Target, ribosome-binding factor A from Bacteroidota: MTSTRQDKVGRELQRDLGEILQQEQGLFPGVMLTVTSVRVSPDLGVAKIYLSFFPSKDKEASLKAVRTRTKQIRYELGKRVKNQLRIVPALTFFIDDSLDYIENIENLLKQ

Starting binder, a 122-residue nanobody: QVQLQESGGGLVQPGGSLRLSCAASGFKVSKTNTSWVRQAPGEGREWVSSISGGGGSTYYDDSVKGRFTIARDNVKNTLYLLMDSLKSDDTAVYYCTTPAYSESRGAYVFVWGQGTQVTVSS

Predicted structure:
């Protein structure tokens, strides 16, 4: 069952993580990434973070680069949410390919 | 509504220089990562260079390092790519792009300009 607080936390994390990853470009040179969705556990202790990458070649290596920096990303998140959450959720990262498909359709429609 | 419009492309000889511009609206180039990406005929899109929001750290693909410079003008809200020592391999359509939140998708997506053609030929 998804609560209103669970949904609100998920949306806030998605925006904050999107900003953190944009500002931490030096951690991921040569790749652009976005946070496409965040799903939090009912107790708000764990968050699943779904990512889209560009260029989309070797997404596994890009995902490993993000996962290697989980502690750094969580620390930055903690600074942004410490007045809103009692405990910063543990972060787990996954690949989301769905935006590559939509982006290709939008590019074709522009041509 | 995030919009990007590239300009400044053209035909140049090998060894020549160009300055590309990307006029941005709906966001501040000083606050978000912005990137140049290029697409040669028959190829996929390839990342060229990025400049980070805030401190303005710059990053380059190895193939352009030392020849291209990314810059921004925060007052004009404009991104630049200064290209020197151009080679035939640099021939491509050049796009600027930035991540932006899409309300209809409920997610961040990359927003692209229309592109500007750079042709390097003898």
């Amino acid at each position: 069952m998804t609560s209103t607080r669970q949904d609100k936390v998920g949306r806030e994390l998605q925006r904050d993580l999107g900003e953190i990853l944009q500002q931490e470009q030096g951690l991921f040179p040569g790749v652009m990434l976005t946070v496409t969705s965040v799903r939090v556990s009912p107790d708000l202790g764990v968050a699943k973070i779904y990512l889209s990458f560009f260029p989309s070649k070797d997404k596994e290596a890009s995902l490993k680069a993000v996962r290697t920096r989980t502690k750094q990303i969580r620390y930055e998140l903690g600074k942004r949410v410490k007045n809103q959450l009692r405990i910063v959720p543990a972060l787990t990262f996954f690949i989301d390919d769905s935006l590559d498909y939509i982006e290709n359709i939008e590019n074709l429609l522009k041509q | 509504q995030v919009q990007l419009q590239e300009s400044g492309g053209g035909l140049v000889q090998p060894g020549g220089s160009l300055r590309l511009s990307c006029a941005a609206s709906g966001f501040k180039v000083s606050k978000t990562n912005t990137s140049w990406v290029r697409q040669a005929p028959g190829e996929g899109r390839e990342w060229v260079s990025s400049i980070s929001g805030g401190g303005g750290s710059t990053y380059y693909d190895d193939s352009v390092k030392g020849r291209f410079t990314i810059a921004r003008d925060n007052v004009k809200n404009t991104l630049y790519l200064l290209m020197d020592s151009l080679k035939s391999d640099d021939t491509a359509v050049y796009y600027c792009t930035t991540p932006a939140y899409s309300e209809s998708r409920g997610a961040y997506v990359f927003v692209w300009g229309q592109g500007t053609q750079v042709t390097v030929s003898s």

The site combines a target helix, including Gln14, Arg15, Gly18 and Gln22, with the following loop and a strand surface bearing Met32, Thr34 and Phe54. Initially, the nanobody's CDR3 reaches across helix and strand, CDR1 and CDR2 meet the helix end and loop, and framework residues cover Met32 and Phe54. Numbering runs sequentially along each chain, without an antibody scheme. All structures and outcomes here are computed predictions, not laboratory measurements.

In trial 1, p.Tyr108Trp in CDR3 appears beneficial to predicted binding. The tyrosine rests against target Arg15, Gly18 and Thr34. Tryptophan keeps those partners, adds Gln14, Glu19 and Val35, and hydrogen-bonds to the Gln14 backbone. Because Gly18 has no side chain, it probably leaves room for a broad ring to bridge helix and strand. This variant becomes the running best.

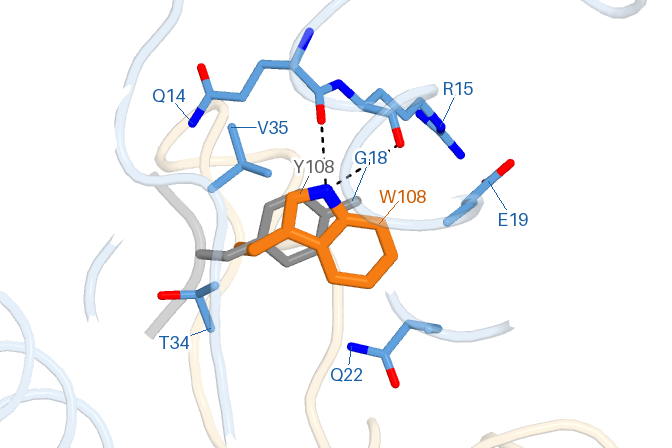
Binder p.Tyr108Trp near target Gln14, Arg15, Gly18 and Val35, with the old side chain gray, the new one orange and target residues blue. Throughout, dashed lines are the polar contacts of just the one model drawn; the text counts only contacts that most of the models share.

With p.Trp108Asn in trial 2, the binder's modelled hold on the target loosens. Asparagine touches target Thr34 and hydrogen-bonds to the Val35 backbone, but seems too short to reach the helix as well. The binder shifts, and its Glu103 loses a salt bridge to target Arg15. Trp108 stays.

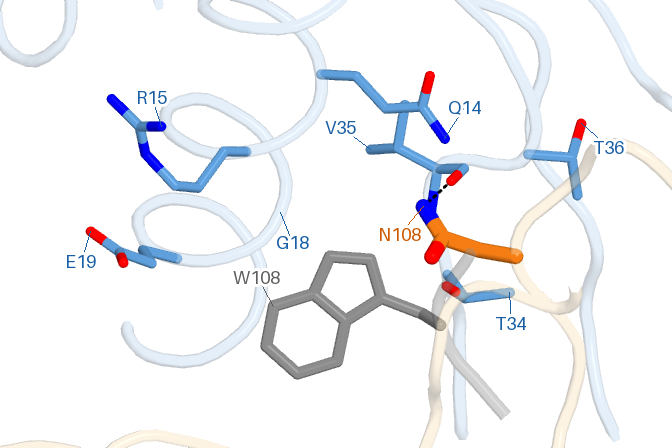
Binder p.Trp108Asn among target Gln14, Arg15, Thr34 and Val35.

Trial 3 combines p.Arg105His and p.Trp108Asn, and next to the running best, this variant is predicted to bind worse. In CDR3, Arg105 only grazes target Asn104, whereas histidine settles against target Leu99. Asn108 again gives up the helix contacts, and the new contact evidently cannot compensate.

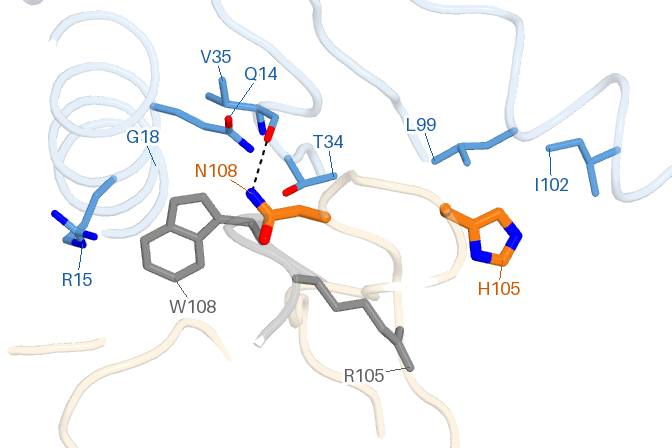
Binder p.Arg105His and p.Trp108Asn with target Gln14, Thr34, Val35 and Leu99.

With p.Glu103Tyr and p.Phe110Thr in trial 4, predicted affinity falls. Binder position 103 trades its salt bridge to target Arg15 for simple packing. Further along CDR3, Phe110 lies against target Met32, Leu33, Thr34 and Tyr101, while threonine only skims Met32 and Thr34 in a shifted pose. Lost charge pairing, lost packing or both could be responsible.

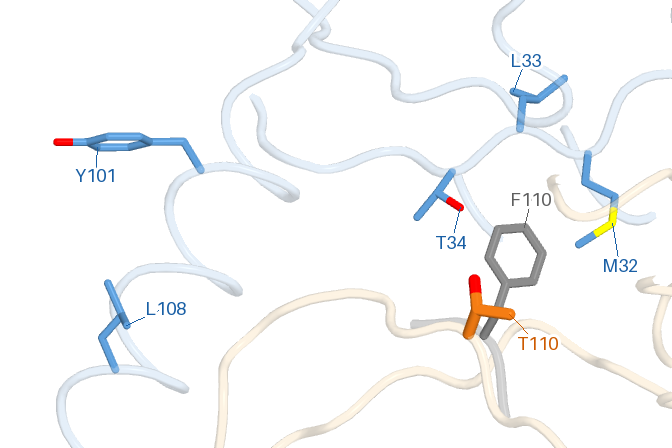
Binder p.Phe110Thr facing target Met32, Leu33, Thr34 and Tyr101.

Trial 5 pairs p.Ser35Leu with p.Tyr101Gly, and the prediction flags a possible large affinity loss. In the running best, Ser35 of CDR1 touches target Met32, and Tyr101 of CDR3 leans on target Arg15. The variant cannot be placed reliably, so its contacts are unknown. Leucine may crowd Met32, and glycine may leave CDR3 too flexible, but neither idea is tested separately.

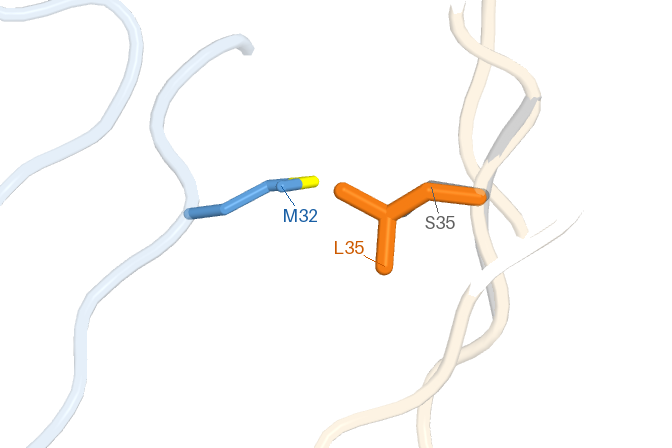
Binder p.Ser35Leu beside target Met32, with the variant overlaid on the earlier design's pose.

Engineered into the running best in trial 6, p.Ser35Val roughly preserves predicted binding. Valine meets target Met32 just as serine does. A nonpolar side chain should suit methionine, but the binder moves and sheds a few contacts, including that between its framework Val37 and Met32, perhaps cancelling any benefit. Ser35 is kept.

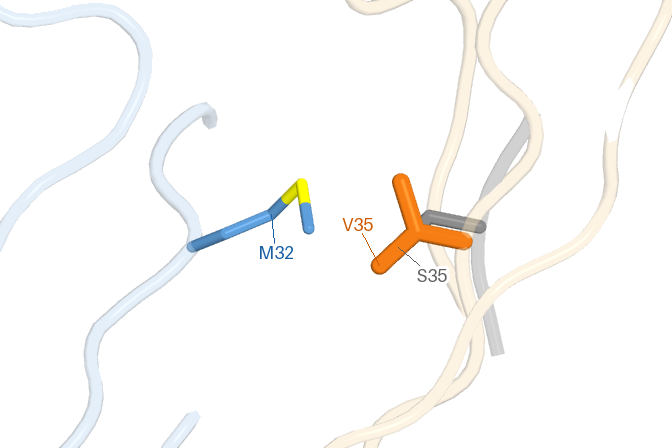
Binder p.Ser35Val next to target Met32.

In trial 7, p.Phe110Asp appears largely inconsequential for predicted binding. The ring's packing across the target strand gives way to a hydrogen bond with Thr34, and the pose adjusts. Phe110 is retained, but an aromatic ring seems optional here. That casts some suspicion on the lost salt bridge in trial 4, although threonine and aspartate need not behave alike.

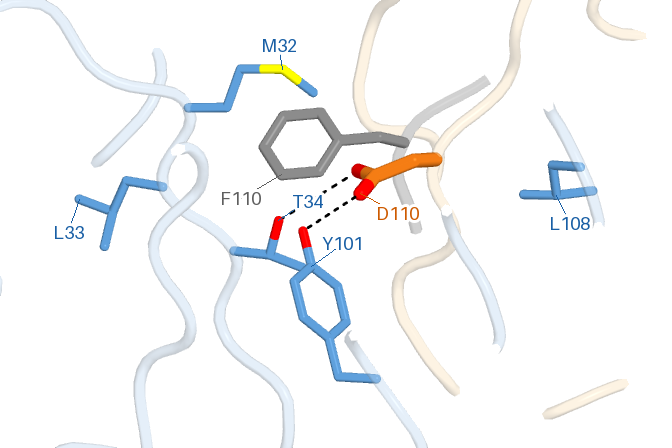
Binder p.Phe110Asp alongside target Met32, Leu33 and Thr34.

With p.Val109Glu in trial 8, the computed hold on the target is essentially unchanged. This CDR3 valine only brushes target Asn104, and glutamate finds no consistent partner. The position probably faces enough solvent to accept a charge at little cost. The mutation is not carried forward.

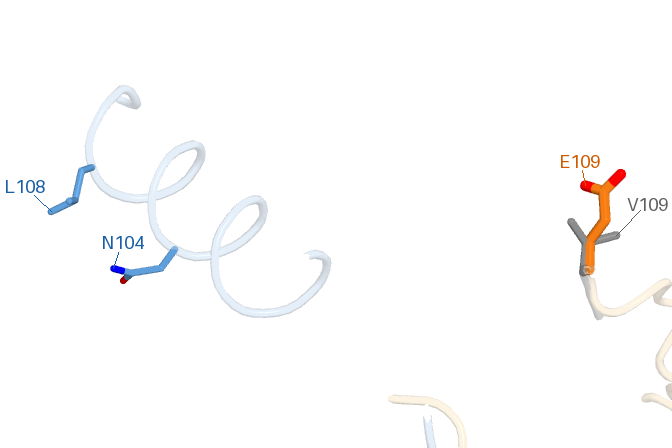
Binder p.Val109Glu with target Asn104 and Leu108.

Trial 9 introduces p.Ser35Gly and p.Phe110Tyr, a variant expected to bind worse than the running best. Glycine nearly loses the serine's contact with target Met32. Tyrosine hydrogen-bonds to the Met32 backbone and contacts target Met32, Thr34 and Phe54, but the binder shifts and its Val37 leaves Met32. Thinner packing there could outweigh the new bond, though either mutation may be the cause.

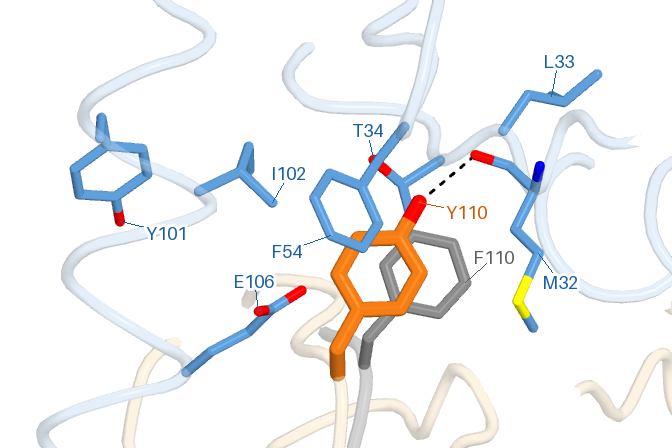
Binder p.Phe110Tyr near target Met32, Thr34 and Phe54.

With p.Ala107Ile and p.Trp108Gln in trial 10, modelled affinity falls. Binder Ala107 scarcely reaches target Gln14, while isoleucine rests on target Thr36. Gln108 forms backbone-mediated hydrogen bonds with target Thr34 and Val35 but abandons the helix. As with asparagine, bonding to the strand seems a poor substitute for a ring spanning both surfaces.

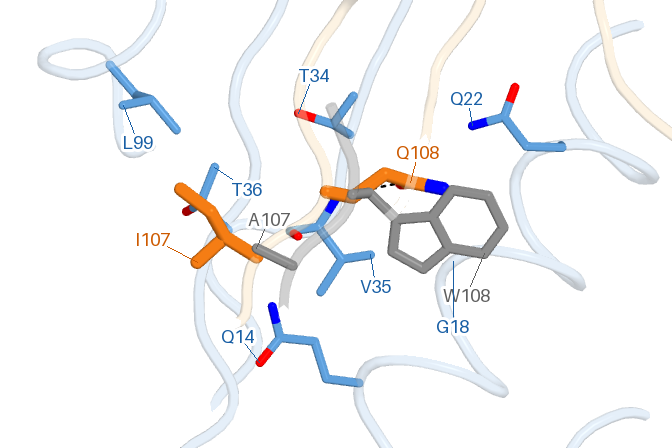
Binder p.Ala107Ile and p.Trp108Gln with target Gln14, Thr34, Val35 and Thr36.

For p.Trp108Pro in trial 11, the prediction flags a possible affinity loss. Of the tryptophan's target partners, proline keeps only Thr34, and the binder moves, breaking the salt bridge from its Glu103 to target Arg15. Proline has neither the reach nor the hydrogen-bond donor of an indole, which likely explains the drop.

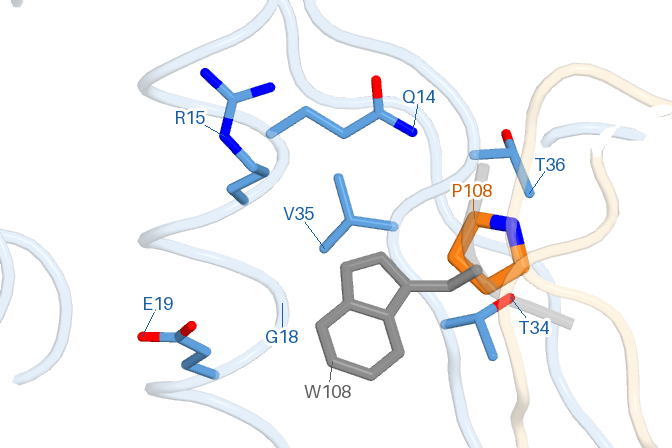
Binder p.Trp108Pro among target Gln14, Arg15, Gly18 and Thr34.

Engineered into the running best in trial 12, p.Asn33Pro leaves expected binding about the same. This CDR1 asparagine hydrogen-bonds to the backbone of target Gln22 and touches Gln25. Proline packs against both glutamines in an altered pose, apparently a fair exchange for the bond. Asn33 remains.

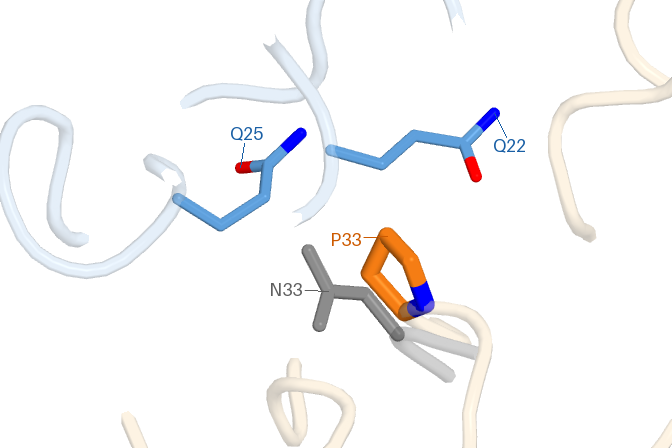
Binder p.Asn33Pro beside target Gln22 and Gln25.

In trial 13, p.Tyr101Asn appears to matter little for computed binding. The binder swaps ring packing on target Arg15 for a hydrogen bond to Gln14. Elsewhere it gains contacts with target Thr34 and Thr36 and loses the bond to the Gln22 backbone. These changes seem to balance, and the running best still carries only p.Tyr108Trp.

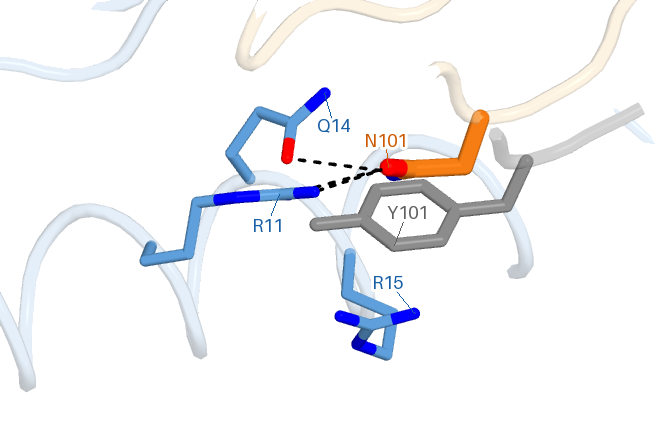
Binder p.Tyr101Asn facing target Arg11, Gln14 and Arg15.

With p.Tyr101Trp and p.Ala107Arg in trial 14, the binder's predicted hold tightens. Where tyrosine meets only target Arg15, tryptophan spreads over Arg11, Gln14 and Arg15. Binder Arg107, like the alanine, merely grazes Gln14. The pose shifts, costing some contacts at binder Asn33 and Arg45. An indole suits the long, cationic arginine side chains, making Trp101 the likelier contributor, but it is never tested alone. Both mutations join the running best.

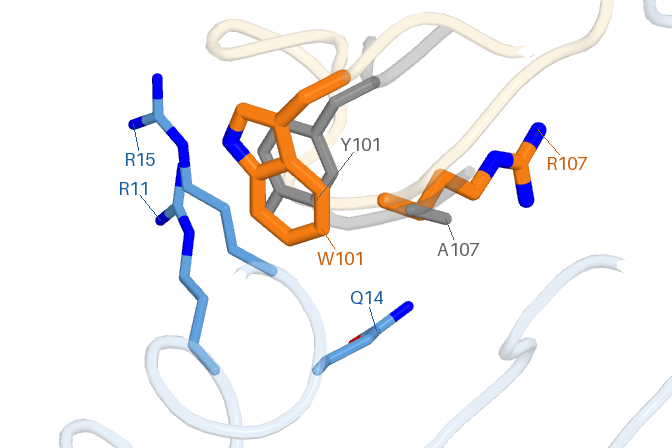
Binder p.Tyr101Trp and p.Ala107Arg with target Arg11, Gln14 and Arg15.

Next to this running best, the p.Pro99His variant of trial 15 is predicted to bind about equally well. Near the start of CDR3, proline rests on target Gln22. Histidine instead hydrogen-bonds to target Thr34 and the Leu33 backbone, while binder Phe110 loses its Thr34 contact. This looks like a redistribution of contacts without net gain, and Pro99 stays.

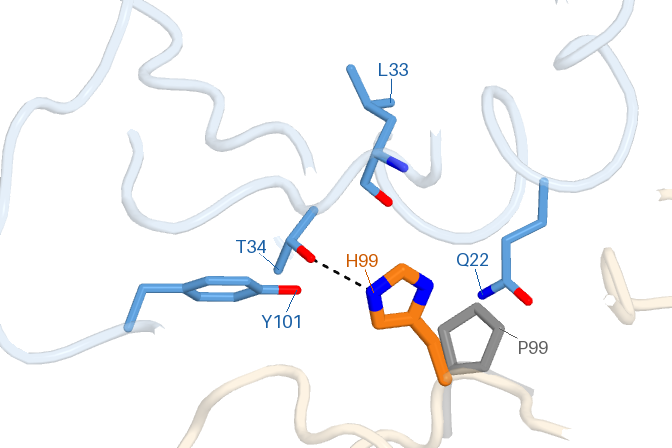
Binder p.Pro99His near target Gln22, Leu33 and Thr34.

With p.Arg105Leu and p.Phe110Pro in trial 16, computed affinity stays roughly where it was. Binder position 105 has no lasting partner before or after, and proline gives up Phe110's contacts with target Met32 and Thr34. As the binder resettles, CDR2 picks up target Gln23 and Leu27, which may offset that loss. Neither mutation is kept.

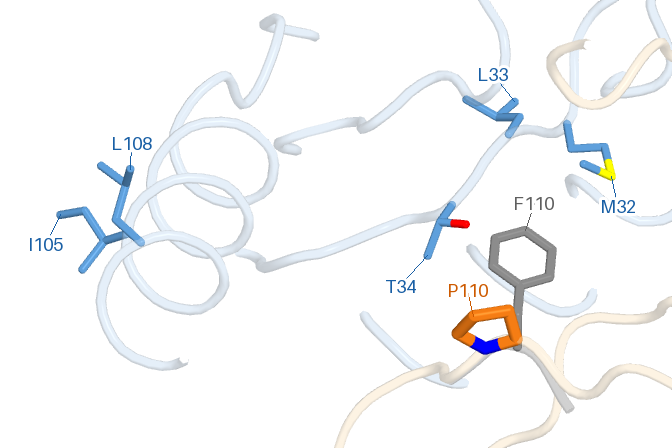
Binder p.Phe110Pro with target Met32, Leu33 and Thr34.

Trial 17 combines p.Gly106Gln and p.Trp108Ser, and the prediction flags a possible large affinity loss. Binder position 106 moves from skimming target Arg11 and Gln14 to skimming Thr36. Ser108 hydrogen-bonds to target Thr34 and Thr36 but retains none of the tryptophan's helix contacts. Binder Trp101 and Pro99 also part from target Arg15 and Gln22, respectively. CDR3 seems to slide off the helix, consistent with other Trp108 replacements, though losing a flexible glycine may contribute.

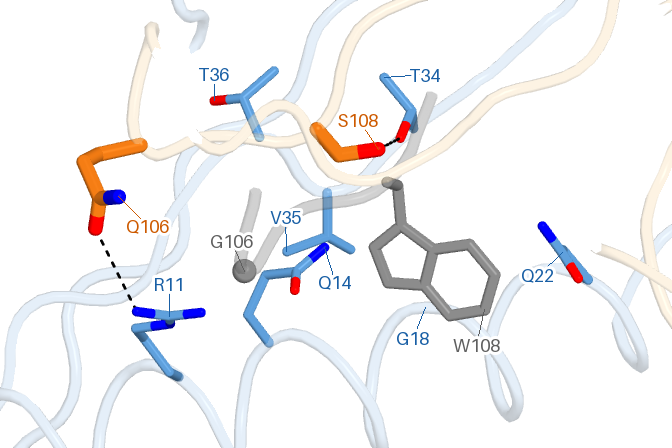
Binder p.Gly106Gln and p.Trp108Ser among target Arg11, Gln14, Thr34 and Thr36.

Engineered into the running best in trial 18, p.Ser30Arg tightens predicted binding. Neither serine nor arginine at this CDR1 position contacts the target consistently, and binder Thr32 and Trp112 lose their packing on target Gln22 and Ile105, respectively. The contacts do not explain the gain. The mutation is carried forward.

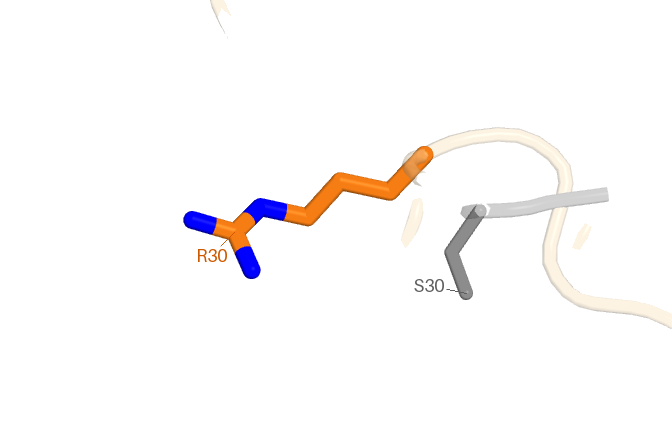
Binder p.Ser30Arg, with no target residue close enough to draw.

The overall best design carries p.Ser30Arg, p.Tyr101Trp, p.Ala107Arg and p.Tyr108Trp. It is predicted to bind far better than the starting nanobody, with moderate confidence in the modelled interface.

Final binder: QVQLQESGGGLVQPGGSLRLSCAASGFKVRKTNTSWVRQAPGEGREWVSSISGGGGSTYYDDSVKGRFTIARDNVKNTLYLLMDSLKSDDTAVYYCTTPAWSESRGRWVFVWGQGTQVTVSS

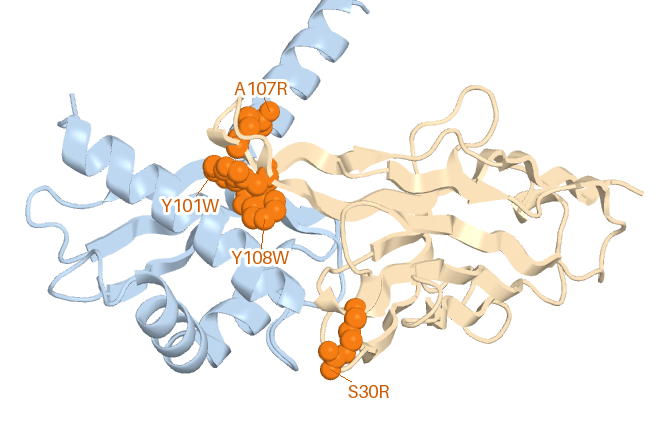
The whole final complex, with the target pale blue, the binder pale orange and side chains that differ from the start shown as orange spheres.

Against this target, the predictions chiefly favor broad aromatic coverage of the helix. Binder position 108 prefers tryptophan, lying over target Gly18, bonding to the Gln14 backbone and reaching Thr34 and Val35. Every smaller residue tried there fares worse, even with new hydrogen bonds to the strand. Binder Trp101, favored together with Arg107, extends the coverage to target Arg11 and Arg15, while binder Glu103 offers Arg15 a complementary charge. Binder Arg30 is also favored, for no visible structural reason.

A second patch surrounds target Met32, where binder Ser35, Val37, Trp47 and Thr97 gather. Serine or valine suits position 35, whereas leucine and glycine occur only in poorer double mutants. Binder positions 33, 99, 109 and 110 each tolerate a quite different side chain without predicted gain. The predictions argue most clearly against shrinking Trp108, and more tentatively against removing the Glu103 charge, placing glycine at binder position 101 or changing the size of residue 35 very much.